Interviewer: What is the target?

Designer: A Tctex-1 family-containing protein from Tylenchina, possibly just one domain of it. The site spans several strands, a neighboring helix and nearby loops.

Interviewer: The target sequence is MDGFVLRPNIQNKFRSTMGKKILEEVCQELLHDKTFELATIEDSSVIVAETIRNRLKDLNLPRYKYIVKVVIAEQRGQGMNVTASCMWDPDTDNAVSHLYTNNHIYCEAIIFAVFNY

The starting minibinder, 69 residues long, is MSKKSKKDKKKEEKEQREKYKKLLEKIAKEAKEELEKSDSDYLLVNVFDFEDDDDEWITYRFIKIKKKK

Folding the sequences together gives this model.
């Protein structure tokens, strides 16, 4: 019966709204008014990713593995090119992203949720 | 019969692990390409993680900072 869980049931399914809320809250909490300072920006990116990971762990969804991608760049008035093309199996896996901006930085955070059978 | 079933489960786990590894490598490759396309100074950090029950933590960090000389 180990193969019985080919798909998570509704109660245990990772939903895009869950991931999006986590990304939005973490970015807003940690990057609010953050400037692009070389001395601190690397640490900020690590803290954002680590906080997202901890929020994902708190979901307690069995059999999921998560990949978190965080990209932080300096805002320069240049247009943002959001071409995150993710080729997933839409039946079992999910990806959710959030683009945070302020006057100083751009941050794209992506969760890839992969169901582990 | 159980010997074959156990061997089949181990093979499936290995294939699933390889699938996830390939996905992680693809994401990392795409992140590197994003860095190469950038024409200005900025910091790019990719952190990859998984659930804790396997104790696997895979982290890639890509940092690009162009400084004026």
């Amino acid at each position: 019966m180990d193969g019985f869980v080919l798909r998570p049931n509704i109660q245990n399914k990772f939903r895009s709204t869950m991931g999006k809320k986590i990304l939005e809250e973490v970015c807003q909490e940690l990057l609010h008014d953050k400037t692009f300072e070389l001395a601190t920006i690397e640490d900020s990116s690590v803290i954002v990713a680590e906080t997202i990971r901890n929020r994902l762990k708190d979901l307690n969804l069995p059999r999921y593995k998560y990949i978190v991608k965080v990209v932080i760049a300096e805002q320069r008035g240049q247009g943002m090119n959001v071409t995150a093309s993710c080729m997933w199996d839409p039946d079992t896996d999910n990806a959710v992203s959030h683009l945070y901006t302020n006057n100083h930085i751009y941050c794209e955070a992506i969760i890839f949720a992969v169901f582990n059978y | 019969m159980s010997k074959k079933s156990k061997k089949d489960k181990k093979k499936e786990e290995k294939e699933q692990r390889e699938k996830y590894k390939k996905l992680l490598e693809k994401i990392a490759k795409e992140a590197k390409e994003e860095l190469e396309k950038s024409d200005s100074d900025y910091l790019l950090v990719n952190v990859f993680d998984f659930e804790d029950d396997d104790d696997e933590w895979i982290t890639y960090r890509f940092i690009k900072i162009k400084k004026k000389k």

What evidence do we have?

Designer: Structures and outcomes alike are computed, and no experiment supports them. Each round edits the best design so far, the template.

Interviewer: What does K4L do in the binder's helix?

Designer: Predicted binding is essentially unchanged. Neither side chain steadily touches the target. The pose shifts and binder Lys19 loses its salt bridge to target Asp93, but the template stays.

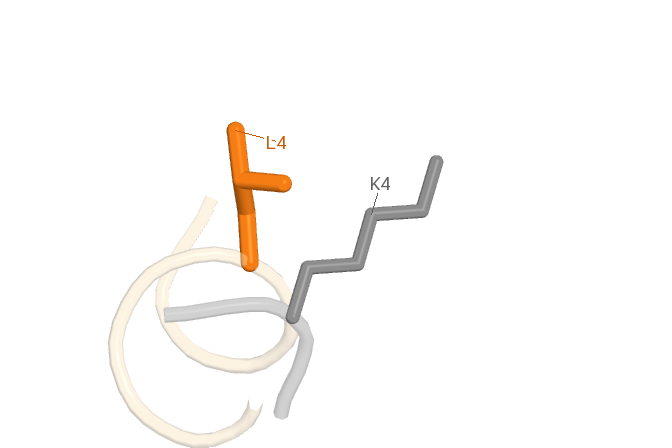
K4L, with the old binder laid onto the new pose and no target residue close enough to draw; close-ups show old side chains gray, new ones orange and target residues blue. Only one of the repeated predictions is pictured each time, with dashes for its possible hydrogen bonds; the text counts only contacts that most of the models share.

Interviewer: And K19R+T59R?

Designer: Predicted binding is improved, and both edits carry forward. Arg19 in the helix keeps the bridge to target Asp93, while Arg59 on the second strand only grazes target Val46. Nearby, binder Arg61 gains a salt bridge to target Glu42, so the benefit may be indirect.

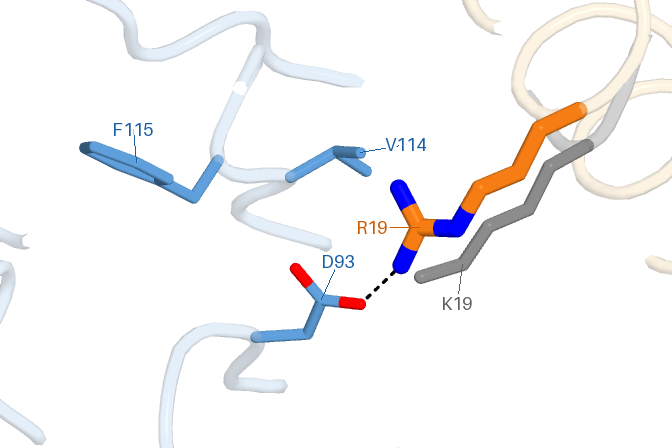
K19R with target Asp93, Val114 and Phe115.

Interviewer: How does I27M+Y42K+F48L fare?

Designer: It is computed to be unfavorable, so we keep the template. Met27 retains the helix's packing on target Ile67 and Phe112. On the first strand, though, Lys42 gives up tyrosine's contacts with target Phe36 and Leu38, and Leu48 loses the backbone hydrogen bond to target Val68. The pose shifts, perhaps because that strand loses its aromatic anchors.

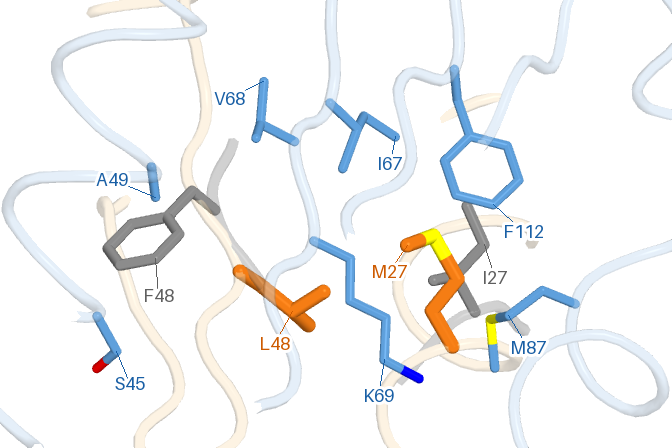
F48L and I27M with target residues including Ile67, Val68, Lys69 and Phe112.

Interviewer: What about S40F, in the loop before that strand?

Designer: It leaves predicted binding about the same and isn't kept. Serine only brushes target Ala73, Gln78 and Met80, whereas phenylalanine packs against them and Tyr106. Extra contact apparently adds little here.

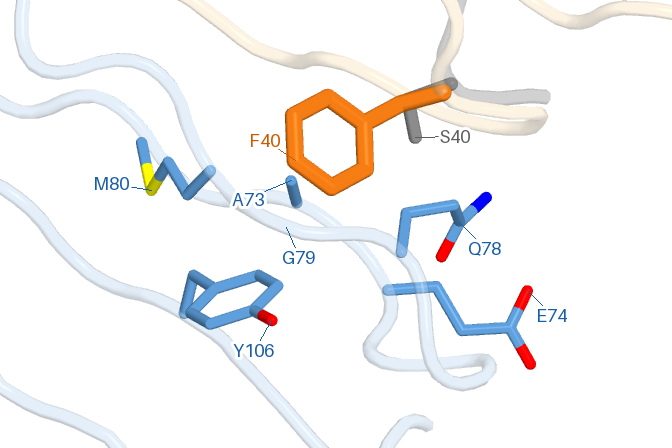
S40F with target residues including Ala73, Gln78, Met80 and Tyr106.

Interviewer: Where does Q16N+Y20R+W57Y lead?

Designer: To improved predicted binding and a new template. In the helix, Arg20 packs on target Lys65 and Ile67 as tyrosine did, but adds hydrogen bonds to the backbone of Lys65 and Tyr66. Asn16 preserves a bond to target Tyr117's backbone, and loop residue Tyr57, like tryptophan, skims target Glu50. Arginine's bonds are a plausible cause, though no edit is isolated.

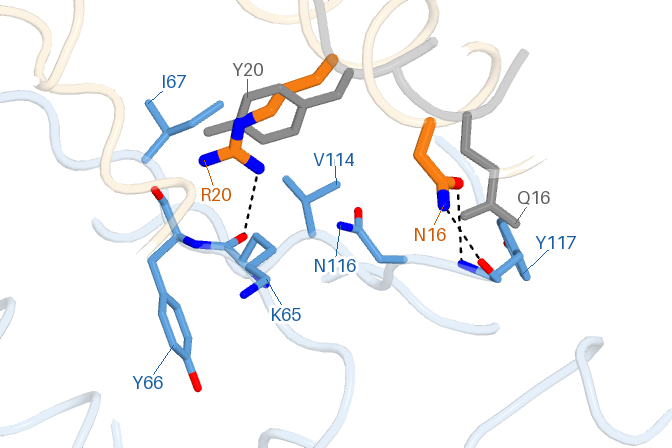
Y20R and Q16N with target residues including Lys65, Tyr66, Asn116 and Tyr117.

Interviewer: What happens with V47P, on the first strand?

Designer: Predicted binding is sharply reduced, and the edit is dropped. Valine's packing on target Lys69 disappears, and binder Arg20 loses its bond to target Tyr66. Proline restricts the backbone and lacks an amide hydrogen, so it probably distorts the strand that pairs with the target.

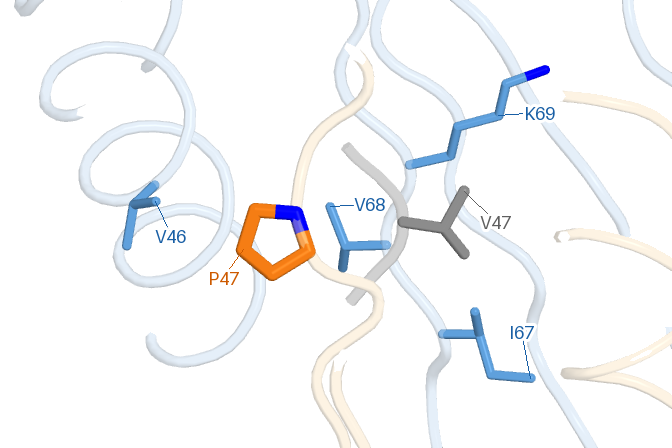
V47P with target Val46, Ile67, Val68 and Lys69.

Interviewer: And R20W+K26V in the helix?

Designer: That is computed to be strongly unfavorable, and neither edit stays. Trp20 packs on target Lys65, Tyr66, Ile67 and Val114 but makes none of arginine's backbone bonds. Position 26 has no steady contact either way, so I suspect the lost bonds, although valine also suits helices poorly.

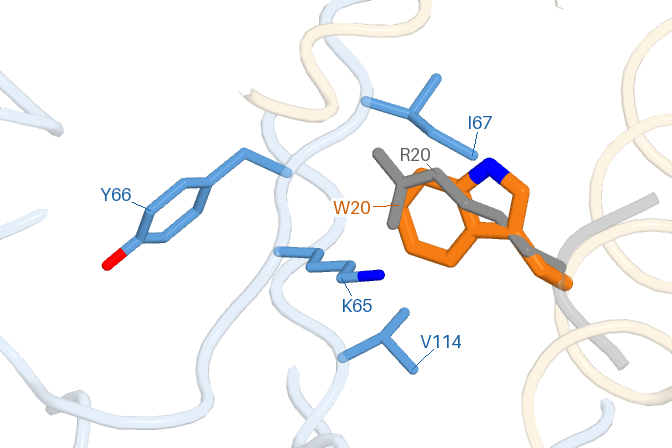
R20W with target Lys65, Tyr66, Ile67 and Val114.

Interviewer: What comes of K26E+R61H?

Designer: Reduced predicted binding, so the template stands. Glu26 newly touches target Cys86. On the second strand, His61 hydrogen-bonds to target Glu42 where arginine made a salt bridge, and a mostly neutral histidine may be a weaker partner for that acid. Binder Arg20 also loses its bond to target Tyr66.

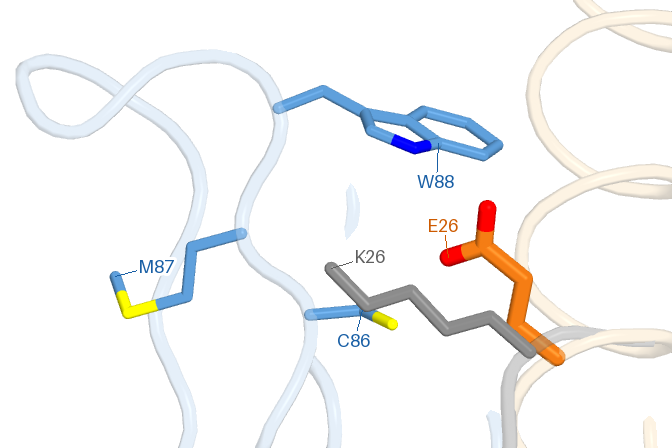
K26E with target Cys86, Met87 and Trp88.

Interviewer: How about R20Y+Y42M+L44Y?

Designer: The combination is computed to be unfavorable and is set aside. On the first strand, Met42 still packs on target Phe36 and Leu38, while Tyr44 keeps leucine's contacts and adds Leu38. Tyr20 forfeits the bonds to the target's backbone, which may be the main cost.

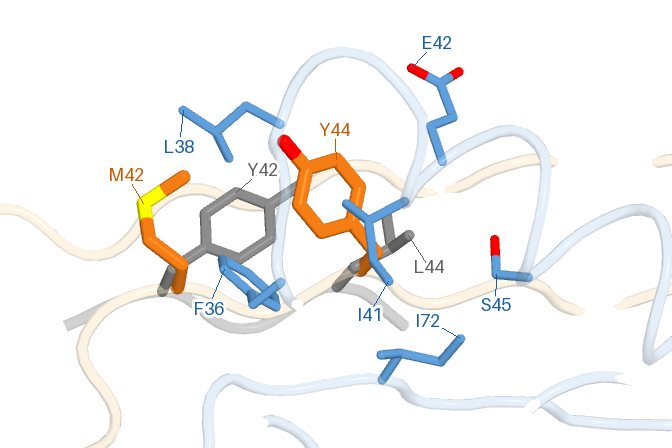
L44Y and Y42M with target residues including Phe36, Leu38, Ile41 and Glu42.

Interviewer: What does E12I do, early in the helix?

Designer: Predicted binding is improved, and Ile12 joins the template. Glutamate hardly reaches target Tyr117, while isoleucine packs against it. A nonpolar side chain likely suits that aromatic ring better, and this time the edit earns the credit alone.

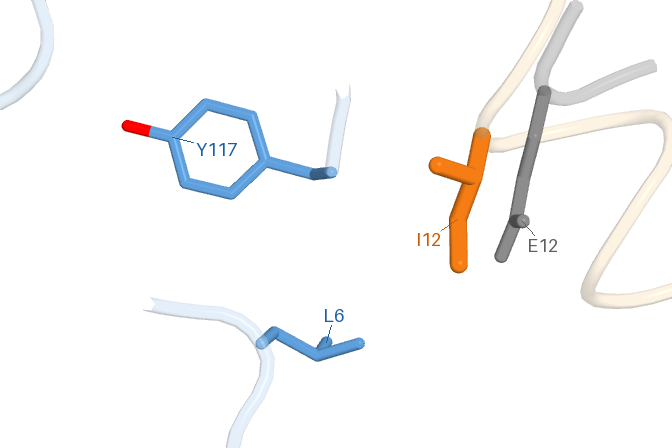
E12I with target Leu6 and Tyr117.

Interviewer: And D39E+F50L, in the loops flanking the first strand?

Designer: Predicted binding is reduced, so both are discarded. Glu39 loses aspartate's hydrogen bond with target Gln78. Leu50 keeps the backbone pairing with target Tyr66 and packs on Arg53 and Val68, but misses Ala49, which phenylalanine reaches. Either loss could matter.

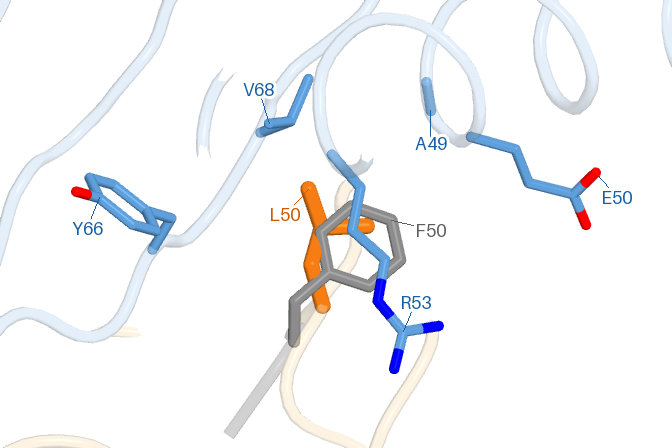
F50L with target residues including Ala49, Arg53, Tyr66 and Val68.

Interviewer: What is the result of K26R+F50I?

Designer: It is computed to be very unfavorable, and the template holds. Arg26 gains contacts with target Met87 and Trp88, but Ile50 packs only on target Arg53 and no longer pairs with Tyr66. Binder Arg20's backbone bonds vanish too. Branching close to the backbone may fit this loop badly.

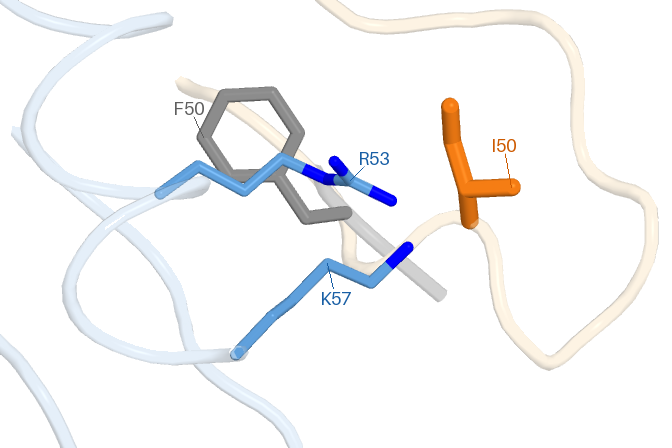
F50I with target Arg53 and Lys57, the old binder laid onto the new pose.

Interviewer: And L23I+F50S?

Designer: These are rejected, as predicted binding is reduced. In the helix, Ile23 keeps target Ile67 but trades Phe112 for Val114. Ser50 merely grazes target Arg53, and binder Arg20 again loses its bonds to Lys65 and Tyr66. Phenylalanine may steady this whole region, though it is never changed alone.

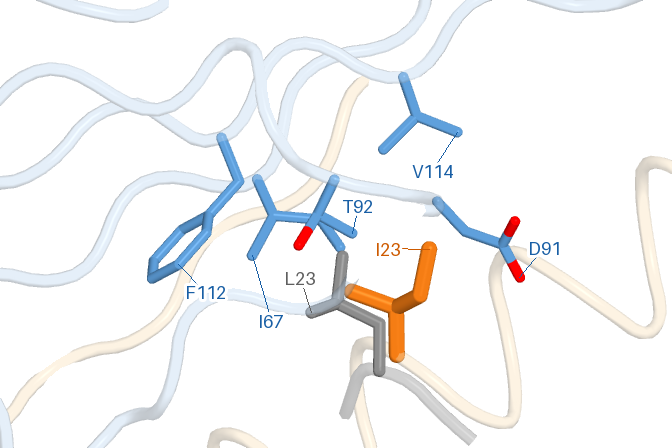
L23I with target residues including Ile67, Phe112 and Val114.

Interviewer: What about E34D+S40Q?

Designer: Predicted binding is effectively unchanged, and so is the template. The shorter Asp34 in the helix still forms a salt bridge with target Lys69, suggesting that charge matters more than length. Gln40 packs on target Ala73 with no evident benefit.

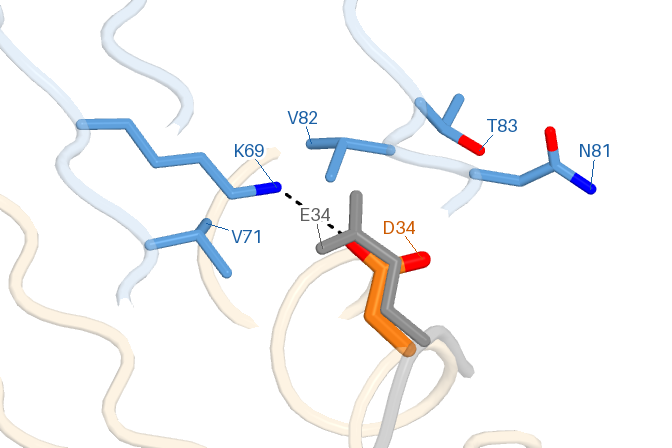
E34D with target residues including Lys69 and Val71.

Interviewer: How does R20L+D39S turn out?

Designer: Predicted binding is greatly reduced, and neither is retained. Leu20 packs on target Ile67 and Val114, but its side chain cannot hydrogen-bond. Ser39 loses the loop's bond with target Gln78. The effects can't be separated, but the result fits the other replacements of Arg20.

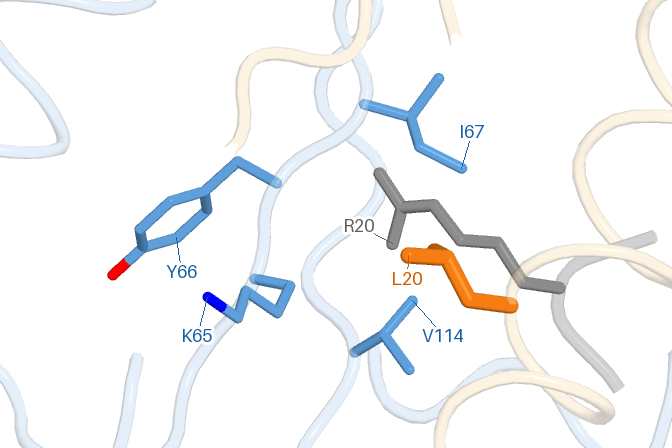
R20L with target Lys65, Tyr66, Ile67 and Val114.

Interviewer: And D41P+L43I?

Designer: The pair is computed to be favorable and becomes the template. Loop residue Asp41 has a salt bridge with target Arg76 but sits near the like charge of Glu74. Pro41 packs on both, and binder Ser40 gains a bond to Glu74's backbone. On the strand, Ile43 keeps leucine's packing on target Val71 and Ala73. Relieved repulsion, a stiffer loop or isoleucine's preference for strands could each contribute.

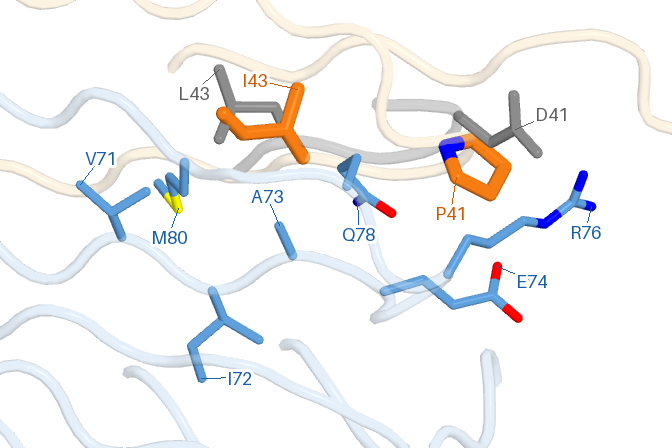
L43I and D41P with target residues including Val71, Ala73, Glu74 and Arg76.

Interviewer: Which design is best overall?

Designer: That one, carrying E12I+Q16N+K19R+Y20R+D41P+L43I+W57Y+T59R. Its predicted binding is greatly improved over the start, and the modelled interface is confident.

Its sequence is MSKKSKKDKKKIEKENRERRKKLLEKIAKEAKEELEKSDSPYILVNVFDFEDDDDEYIRYRFIKIKKKK

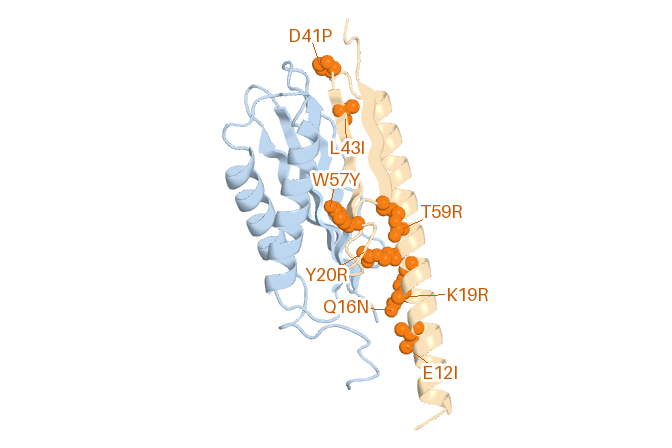
The final complex, with the target pale blue, the binder pale orange and side chains that differ from the start as orange spheres.

Interviewer: So what does this target want from a binder?

Designer: The predictions favor a strand pairing with the target's backbone from Tyr66 to Glu74, with aromatic binder residues Tyr42 on target Phe36 and Leu38, and Phe48 and Phe50 around target Ala49 and Val68. On the binder's helix, they favor nonpolar Ile12 against target Tyr117, nonpolar Leu23 and Ile27 against Ile67 and Phe112, and Arg20 bonding to the backbone of Lys65 and Tyr66. An acid at binder position 34 suits target Lys69, and Arg61 suits target Glu42.

They argue against proline at 47, though it fits the loop at 41, and against adding bulk at 40 just for contact. Replacing Arg20 or Phe50 also looks costly, although those replacements always come with other edits.